# Reshaping a nanobody against a winged helix-turn-helix protein

The target is a winged helix-turn-helix domain-containing protein from Bacillota, possibly just one domain of it.

Target sequence: MEGKEVNLTVTEYKLLEILAKNKGKVITKDRLLDKVWDSNGNFVDENTLSVNIRRLRKKIEKDSKKPEYIITVFGIGYTFGE

Starting nanobody (both chains are numbered sequentially): QVQLQESGGGLVQAGGSLRLSCAVSGISVSDNTMYWYRQAPGKQRELVAIILLRNIFVYADSAKGRFTISRDNTKNTVYLQMDNLKPEDTAVYYCNANYLGGNYWGQGTQVTVSS

Predicted complex (target, then binder):
Amino acid sequence: MEGKEVNLTVTEYKLLEILAKNKGKVITKDRLLDKVWDSNGNFVDENTLSVNIRRLRKKIEKDSKKPEYIITVFGIGYTFGE
Amino acid sequence: QVQLQESGGGLVQAGGSLRLSCAVSGISVSDNTMYWYRQAPGKQRELVAIILLRNIFVYADSAKGRFTISRDNTKNTVYLQMDNLKPEDTAVYYCNANYLGGNYWGQGTQVTVSS
């Protein structure tokens, strides 16, 4: 099947990279916040993370309401499915 | 057991093209997310292209419109087609995969773009 190119923001790209590289592991919300928006003094909360996850899903999931790549682990964080 | 072997690098003039190959054994390229990274001298390794399952392609901004990642499942090989090459694309290019908690890299292939 032919491919689909997806354009991600810098933030979405970092989220995807971290999750995909850690396939099969659950990455906590706090760890994602630290790695993506990092310790350069930027102040970011879980709402910002969830907004960017939703945007990423809309771009790479076949159905963003039934995600296969970016999977929520309720109360903990996110994991990369496939 | 998982092994990745890059090839296809070389010296090319600016504006030219190269096709890199990554021969993979021990895992299936059709069942795993595959990555291309590059590292220029004195710089950190950067992610250039990703091919996700279901053939979803993601590129770094520096590669968009010029690089194309693909795979051939019968040869278990991943490709990076690089067109309109620029001197700033000069780097060692690495193929990468994660599998069962392991992180696997090839030895890299040198790409040198002269002006």

Every structure and binding verdict here comes from computation, with no experiment behind it.

## 1. Good or bad for binding: V to T at position 58?

Neither, by prediction. In the binder's CDR2, V58 rests against the target's L8, Y13 and L16. Threonine is similar in shape but carries a hydroxyl. It keeps L8 and Y13, gives up L16, and touches V6 while hydrogen-bonding to its backbone. The gains and losses may simply cancel, and the starting design remains the running best.

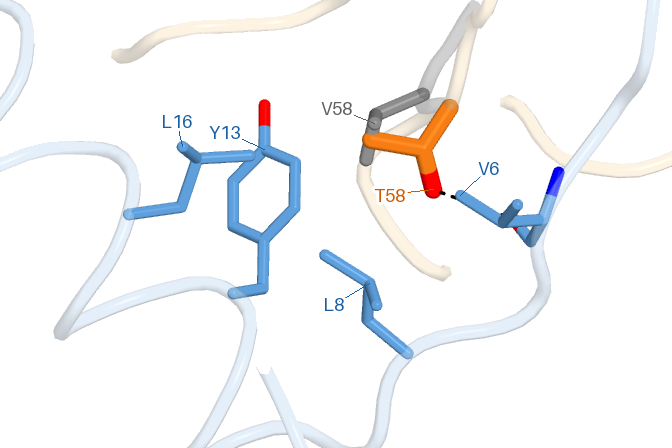
V to T at position 58, with the old side chain in gray, the new one in orange and the target's V6, L8, Y13 and L16 in blue. The close-ups each come from a single predicted structure, whose polar contacts are dashed; the description keeps to bonds found in a majority of the models.

## 2. Does F to Y at position 57 help, hurt or make no difference?

It is predicted to make little difference. The binder's F57 pairs its backbone with those of the target's K4 and V6, and lies against G3 and E5. Tyrosine loses the E5 contact but keeps the rest. Backbone pairing, which an extra ring hydroxyl need not disturb, is probably what counts here. The swap is set aside.

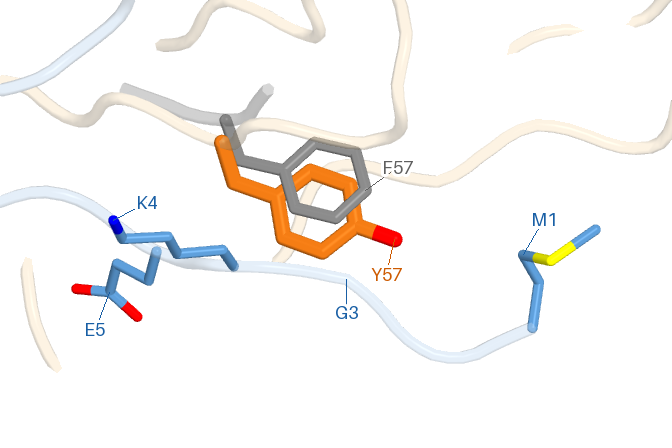
F to Y at position 57, beside the target's G3, K4 and E5.

## 3. What would you expect from L to H at position 52?

Expect much weaker binding. L52, in the binder's CDR2, nestles among the target's L16, I60 and Y69. With histidine, the model finds no convincing way to dock the binder, so there are no new contacts to inspect. A polar ring is plausibly a poor match for this greasy patch. Leucine stays.

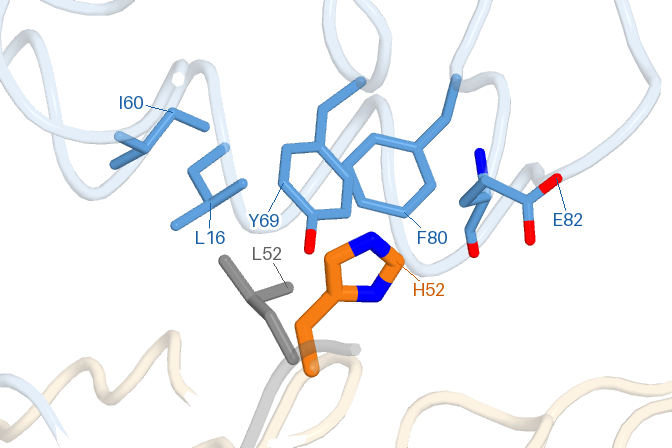
L to H at position 52, with the mutant laid onto the earlier pose near the target's L16, I60 and Y69.

## 4. With I to L at position 56, is binding predicted to drop?

No, it's predicted to rise. Both side chains touch the target's hydrophobic V6 and I60, and the binder's neighboring F57 now reaches K4 too. So small a change in contacts explains little, though leucine branches farther from the backbone and may fit more comfortably. This mutant becomes the running best.

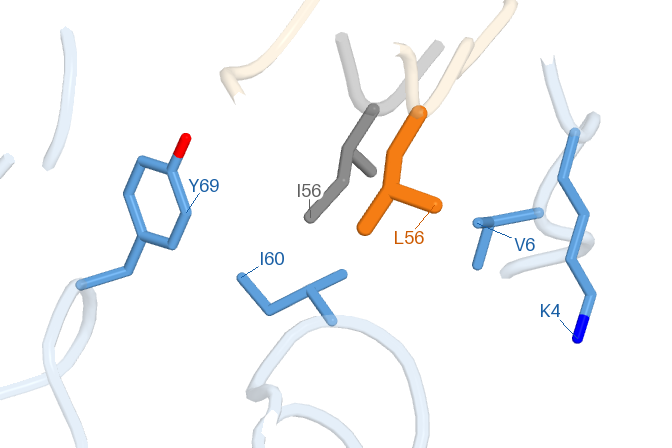
I to L at position 56, near the target's K4, V6 and I60.

## 5. Is N to V at position 98 good or bad for binding?

Good, the model says. In the running best, N98 of CDR3 hydrogen-bonds to the backbone of the target's A20 and touches K23. Valine instead leans on K21, whose long carbon stem can suit a nonpolar partner.

The binder's Y35 also meets K21, N96 hydrogen-bonds to it, and Y37 hydrogen-bonds to the target's E17. The gain may come from this whole face settling against the target's helix. V98 is carried forward.

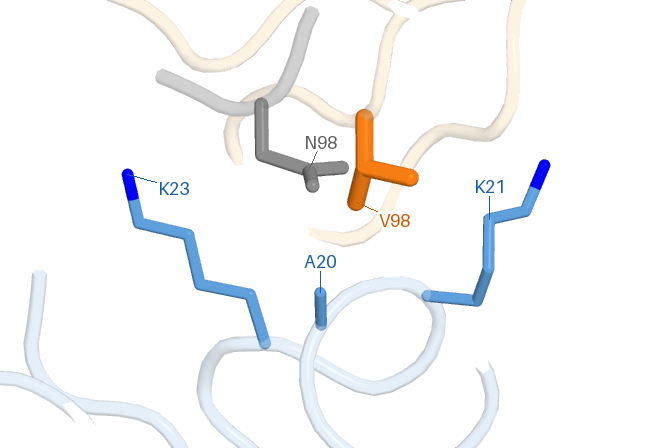
N to V at position 98, beside the target's A20, K21 and K23.

## 6. How would you rate Y to E at position 35 with L to Q at position 56?

The pair hurts predicted binding badly. In CDR1, Y35 covers the target's A20 and K21, whereas glutamate forms a salt bridge with K23. Q56 stays beside the target's V6 and I60 and hydrogen-bonds to the I60 backbone, but loses K4.

Despite new polar links elsewhere, the binder's Y37 and N96 lose their bonds to E17 and K21, and its I50 leaves L16. Trading hydrophobic surface for polar groups looks costly, though neither swap can be blamed alone. Both are dropped.

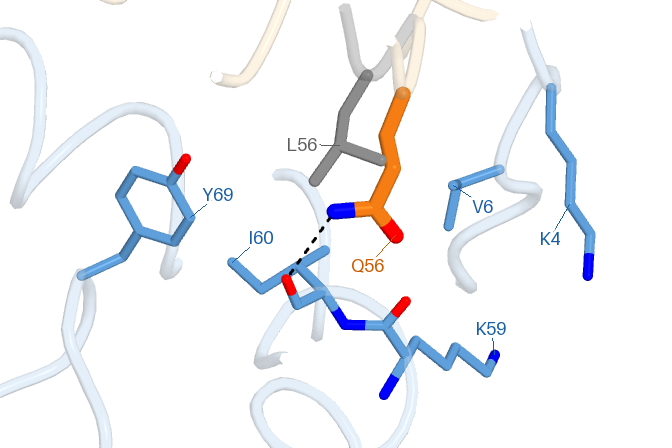
L to Q at position 56, near the target's K4, V6 and I60.

## 7. What should follow from I to V at position 50 plus R to W at position 54?

Expect weaker binding, most likely. The binder's I50 reaches the target's L16, while the shorter valine has no lasting partner. Tryptophan lies against the target's K62 and E68 but cannot reproduce arginine's salt bridge to E68.

The binder's T33 gains a hydrogen bond to Y69, yet the bonds from Y37 to E17 and from N96 to K21 disappear. Either swap could be responsible, and neither is kept.

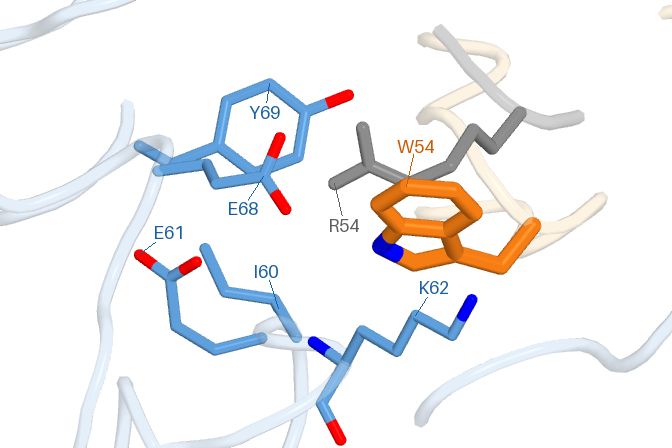
R to W at position 54, among the target's K62, E68 and Y69.

## 8. Suppose we swap T to V at position 33. Does predicted binding fall?

Yes, sharply. T33, in CDR1, only grazes the target's F80 and E82, and valine makes a firmer contact with F80. That sounds favorable, so the contacts don't account for the result. Threonine's hydroxyl may matter to the loop or to this partly polar edge of the site. T33 stays.

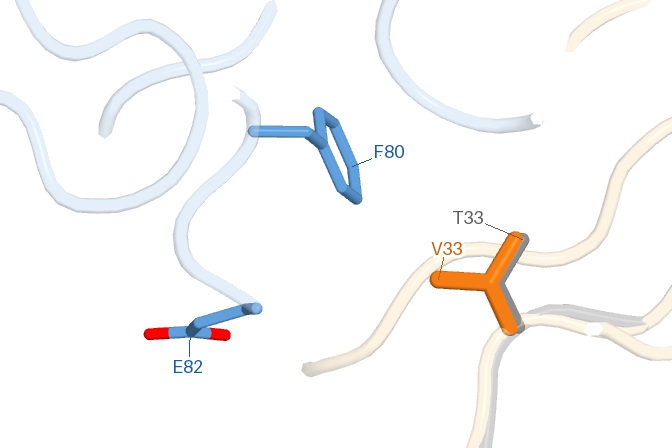
T to V at position 33, near the target's F80 and E82.

## 9. Good or bad: R to K at position 54 with F to V at position 57?

Neither, as modelled. Lysine preserves the binder's salt bridge to the target's E68, though it loses arginine's contact with Y69. V57 gives up a side-chain contact with K4 but still touches G3 and E5 and pairs with the backbone of K4 and V6. Retaining the charge and the pairing may be enough to break even. The running best is unchanged.

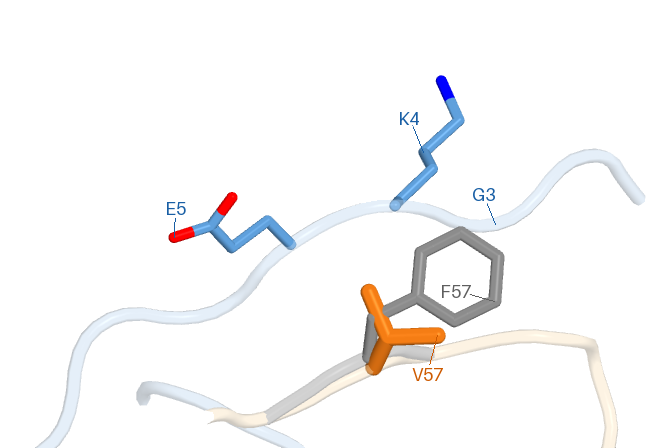
F to V at position 57, beside the target's G3, K4 and E5.

## 10. Is N to G at position 55 helpful, harmful or neutral?

Very harmful, by prediction. The binder's N55 makes a backbone hydrogen bond to the target's K4, and glycine does too. The losses are farther away, where the binder's Y35 leaves K21 and Y37 stops bonding to E17. Glycine's flexibility might shift the binder's seating in this particular sequence, but the local contacts offer no explanation. The mutant is passed over.

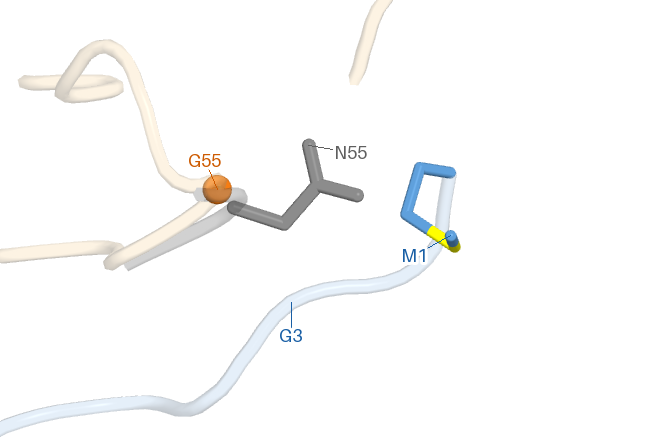
N to G at position 55, near the target's M1 and G3.

## 11. What would you expect after swapping L to V at position 53?

Expect stronger binding, probably. The binder's L53 touches the target's E82 and hydrogen-bonds through its backbone to Y69. Valine keeps the E82 contact, while the backbone bond to Y69 now comes from the binder's R54. A more compact side chain may let CDR2 sit better. This is the new running best.

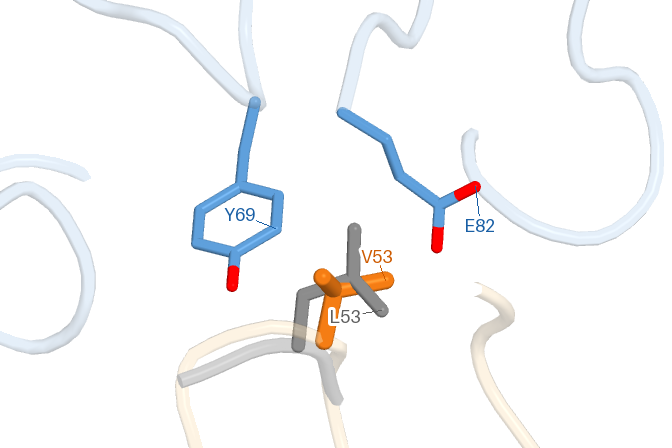
L to V at position 53, near the target's Y69 and E82.

## 12. Combine F to V at position 57 and N to D at position 103. Is binding predicted to weaken?

No, it's predicted to strengthen. V57 again preserves the backbone pairing with the target's K4 and V6. In CDR3, aspartate turns a hydrogen bond with the target's K21 into a salt bridge. The binder's framework residues S70 and R71 also reach E2 and M1, while its N55 loses a bond to the E2 backbone.

Pairing opposite charges is an appealing explanation, but this mutant cannot separate the two swaps. Both join the running best.

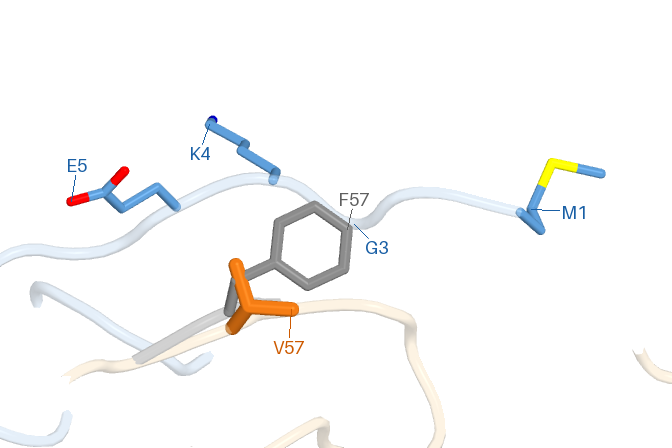
F to V at position 57, alongside the target's M1, G3, K4 and E5.

## 13. Are N to G at position 55 and V to T at position 58 good or bad together?

Good, in the prediction. Glycine's backbone now bonds to the target's G3, where asparagine's bonded to K4. T58 keeps the target's L8 and Y13 and adds V6, including a hydrogen bond to its backbone.

Elsewhere, the binder's L52 gains a contact with I60 and its K64 bonds to the L8 backbone. Its R71 forms a salt bridge with E2, replacing the framework contacts gained in mutant 12.

In earlier designs, T58 alone was neutral and G55 alone was very damaging. Their value seems to depend on each other, on the swaps adopted since, or both. The pair is carried forward.

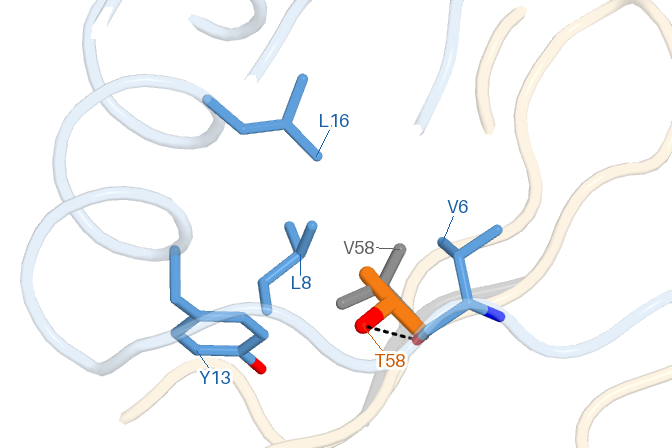
V to T at position 58, among the target's V6, L8, Y13 and L16.

## 14. How does L to V at position 52 rate?

It hurts predicted binding. The binder's L52 spans the target's I60 and Y69, but valine reaches only Y69. The binder's R54 also loses a salt bridge to E61. Taken with the histidine mutant, this suggests that the position needs both hydrophobicity and leucine's reach. L52 stays.

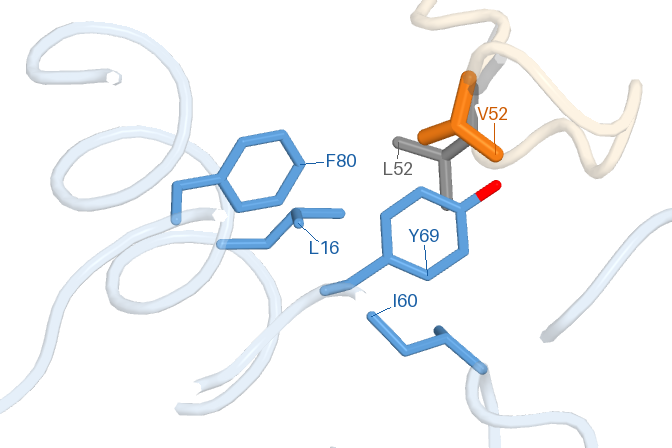
L to V at position 52, near the target's L16, I60 and Y69.

## 15. What would you expect if we swapped I to Q at position 50?

Expect far weaker binding. Glutamine still touches the target's L16, but puts a polar amide against a hydrocarbon side chain. The binder also loses Y35's bond to the A20 backbone, Y37's close contact with E17 and R54's salt bridge to E61. A chemical mismatch here may unsettle the wider interface, so I50 is retained.

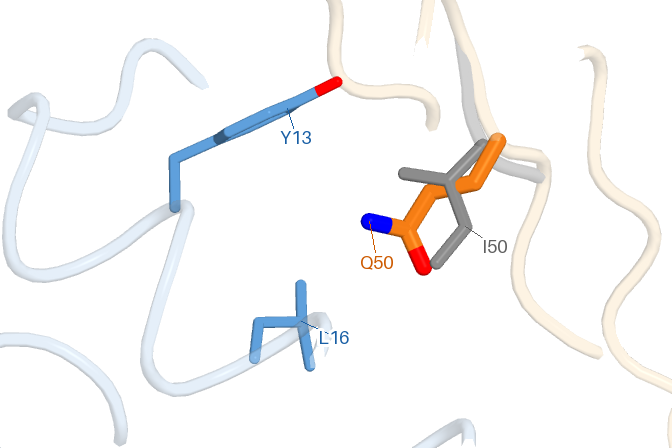
I to Q at position 50, beside the target's Y13 and L16.

## 16. Given D to Q at position 103, is binding predicted to drop?

Yes, by a lot. The binder's D103 forms a salt bridge with the target's K21, whereas uncharged glutamine hydrogen-bonds to that residue's backbone. The binder's Y35 and Y37 both lose touch with K21, and Y37 lies less closely against E17. Aspartate may hold the lysine where the tyrosines can meet it. The swap is rejected.

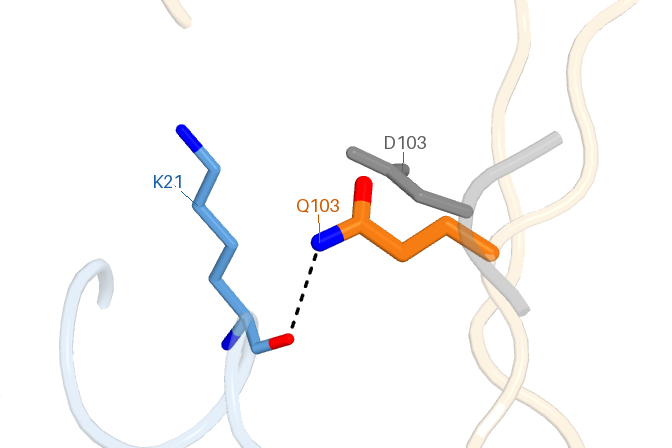
D to Q at position 103, next to the target's K21.

## 17. Good or bad for binding: I to N at position 51 with D to Y at position 103?

Very bad, the model predicts. In CDR2, I51 only brushes the target's E2, and asparagine finds no consistent partner. Y103 touches the target's K21 and bonds to its backbone, but the salt bridge is gone. The binder's Y35 loses K21 and its Y37 loses E17, despite new backbone bonds to K4 and M1.

This echoes the previous mutant, although a polar residue at position 51 could also disturb the nanobody itself. Neither swap is kept.

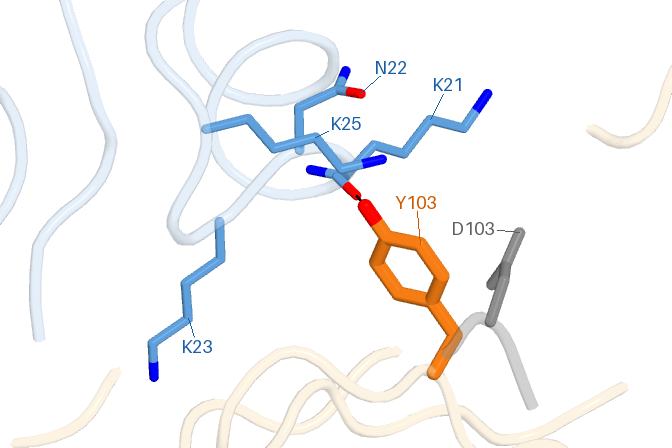
D to Y at position 103, near the target's K21, N22, K23 and K25.

## What this target wants from a binder

The overall best is mutant 13, with a confidently modelled interface and far better predicted binding than the start. It carries V53, G55, L56, V57, T58, V98 and D103.

Final nanobody: QVQLQESGGGLVQAGGSLRLSCAVSGISVSDNTMYWYRQAPGKQRELVAIILVRGLVTYADSAKGRFTISRDNTKNTVYLQMDNLKPEDTAVYYCNAVYLGGDYWGQGTQVTVSS

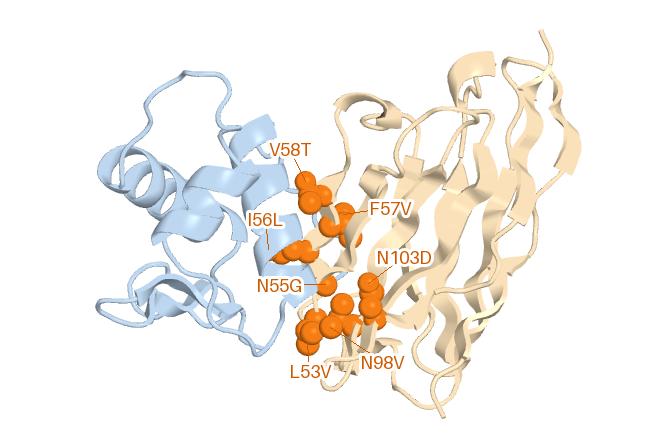
The final complex, with the target in pale blue, the binder in pale orange and side chains that differ from the start as orange spheres.

The predictions favor a hydrophobic core in CDR2: I50 against the target's L16, L52 against I60 and Y69, and L56 against V6 and I60. Compact valine is preferred to leucine at position 53.

Alongside that core, they favor backbone pairing with the target's N-terminal stretch. Position 57 maintains it with F, Y or V. G55 and T58 contribute hydrogen bonds here, but improve the prediction only when introduced together in a later design.

At the target's helix, the favored arrangement surrounds K21 with the binder's Y35, Y37, N96, nonpolar V98 and negatively charged D103, while Y37 and L47 also meet E17. Near the target's E61 and E68, a positive side chain at binder position 54 appears to suit.

The predictions argue against polar residues at positions 50 and 52, shortening L52, removing the charge at 103 and replacing T33 with valine. They also counsel against chasing a new hydrogen bond or salt bridge at the expense of the binder's two tyrosines, since many of the weakest mutants loosen their hold on the target's E17 and K21.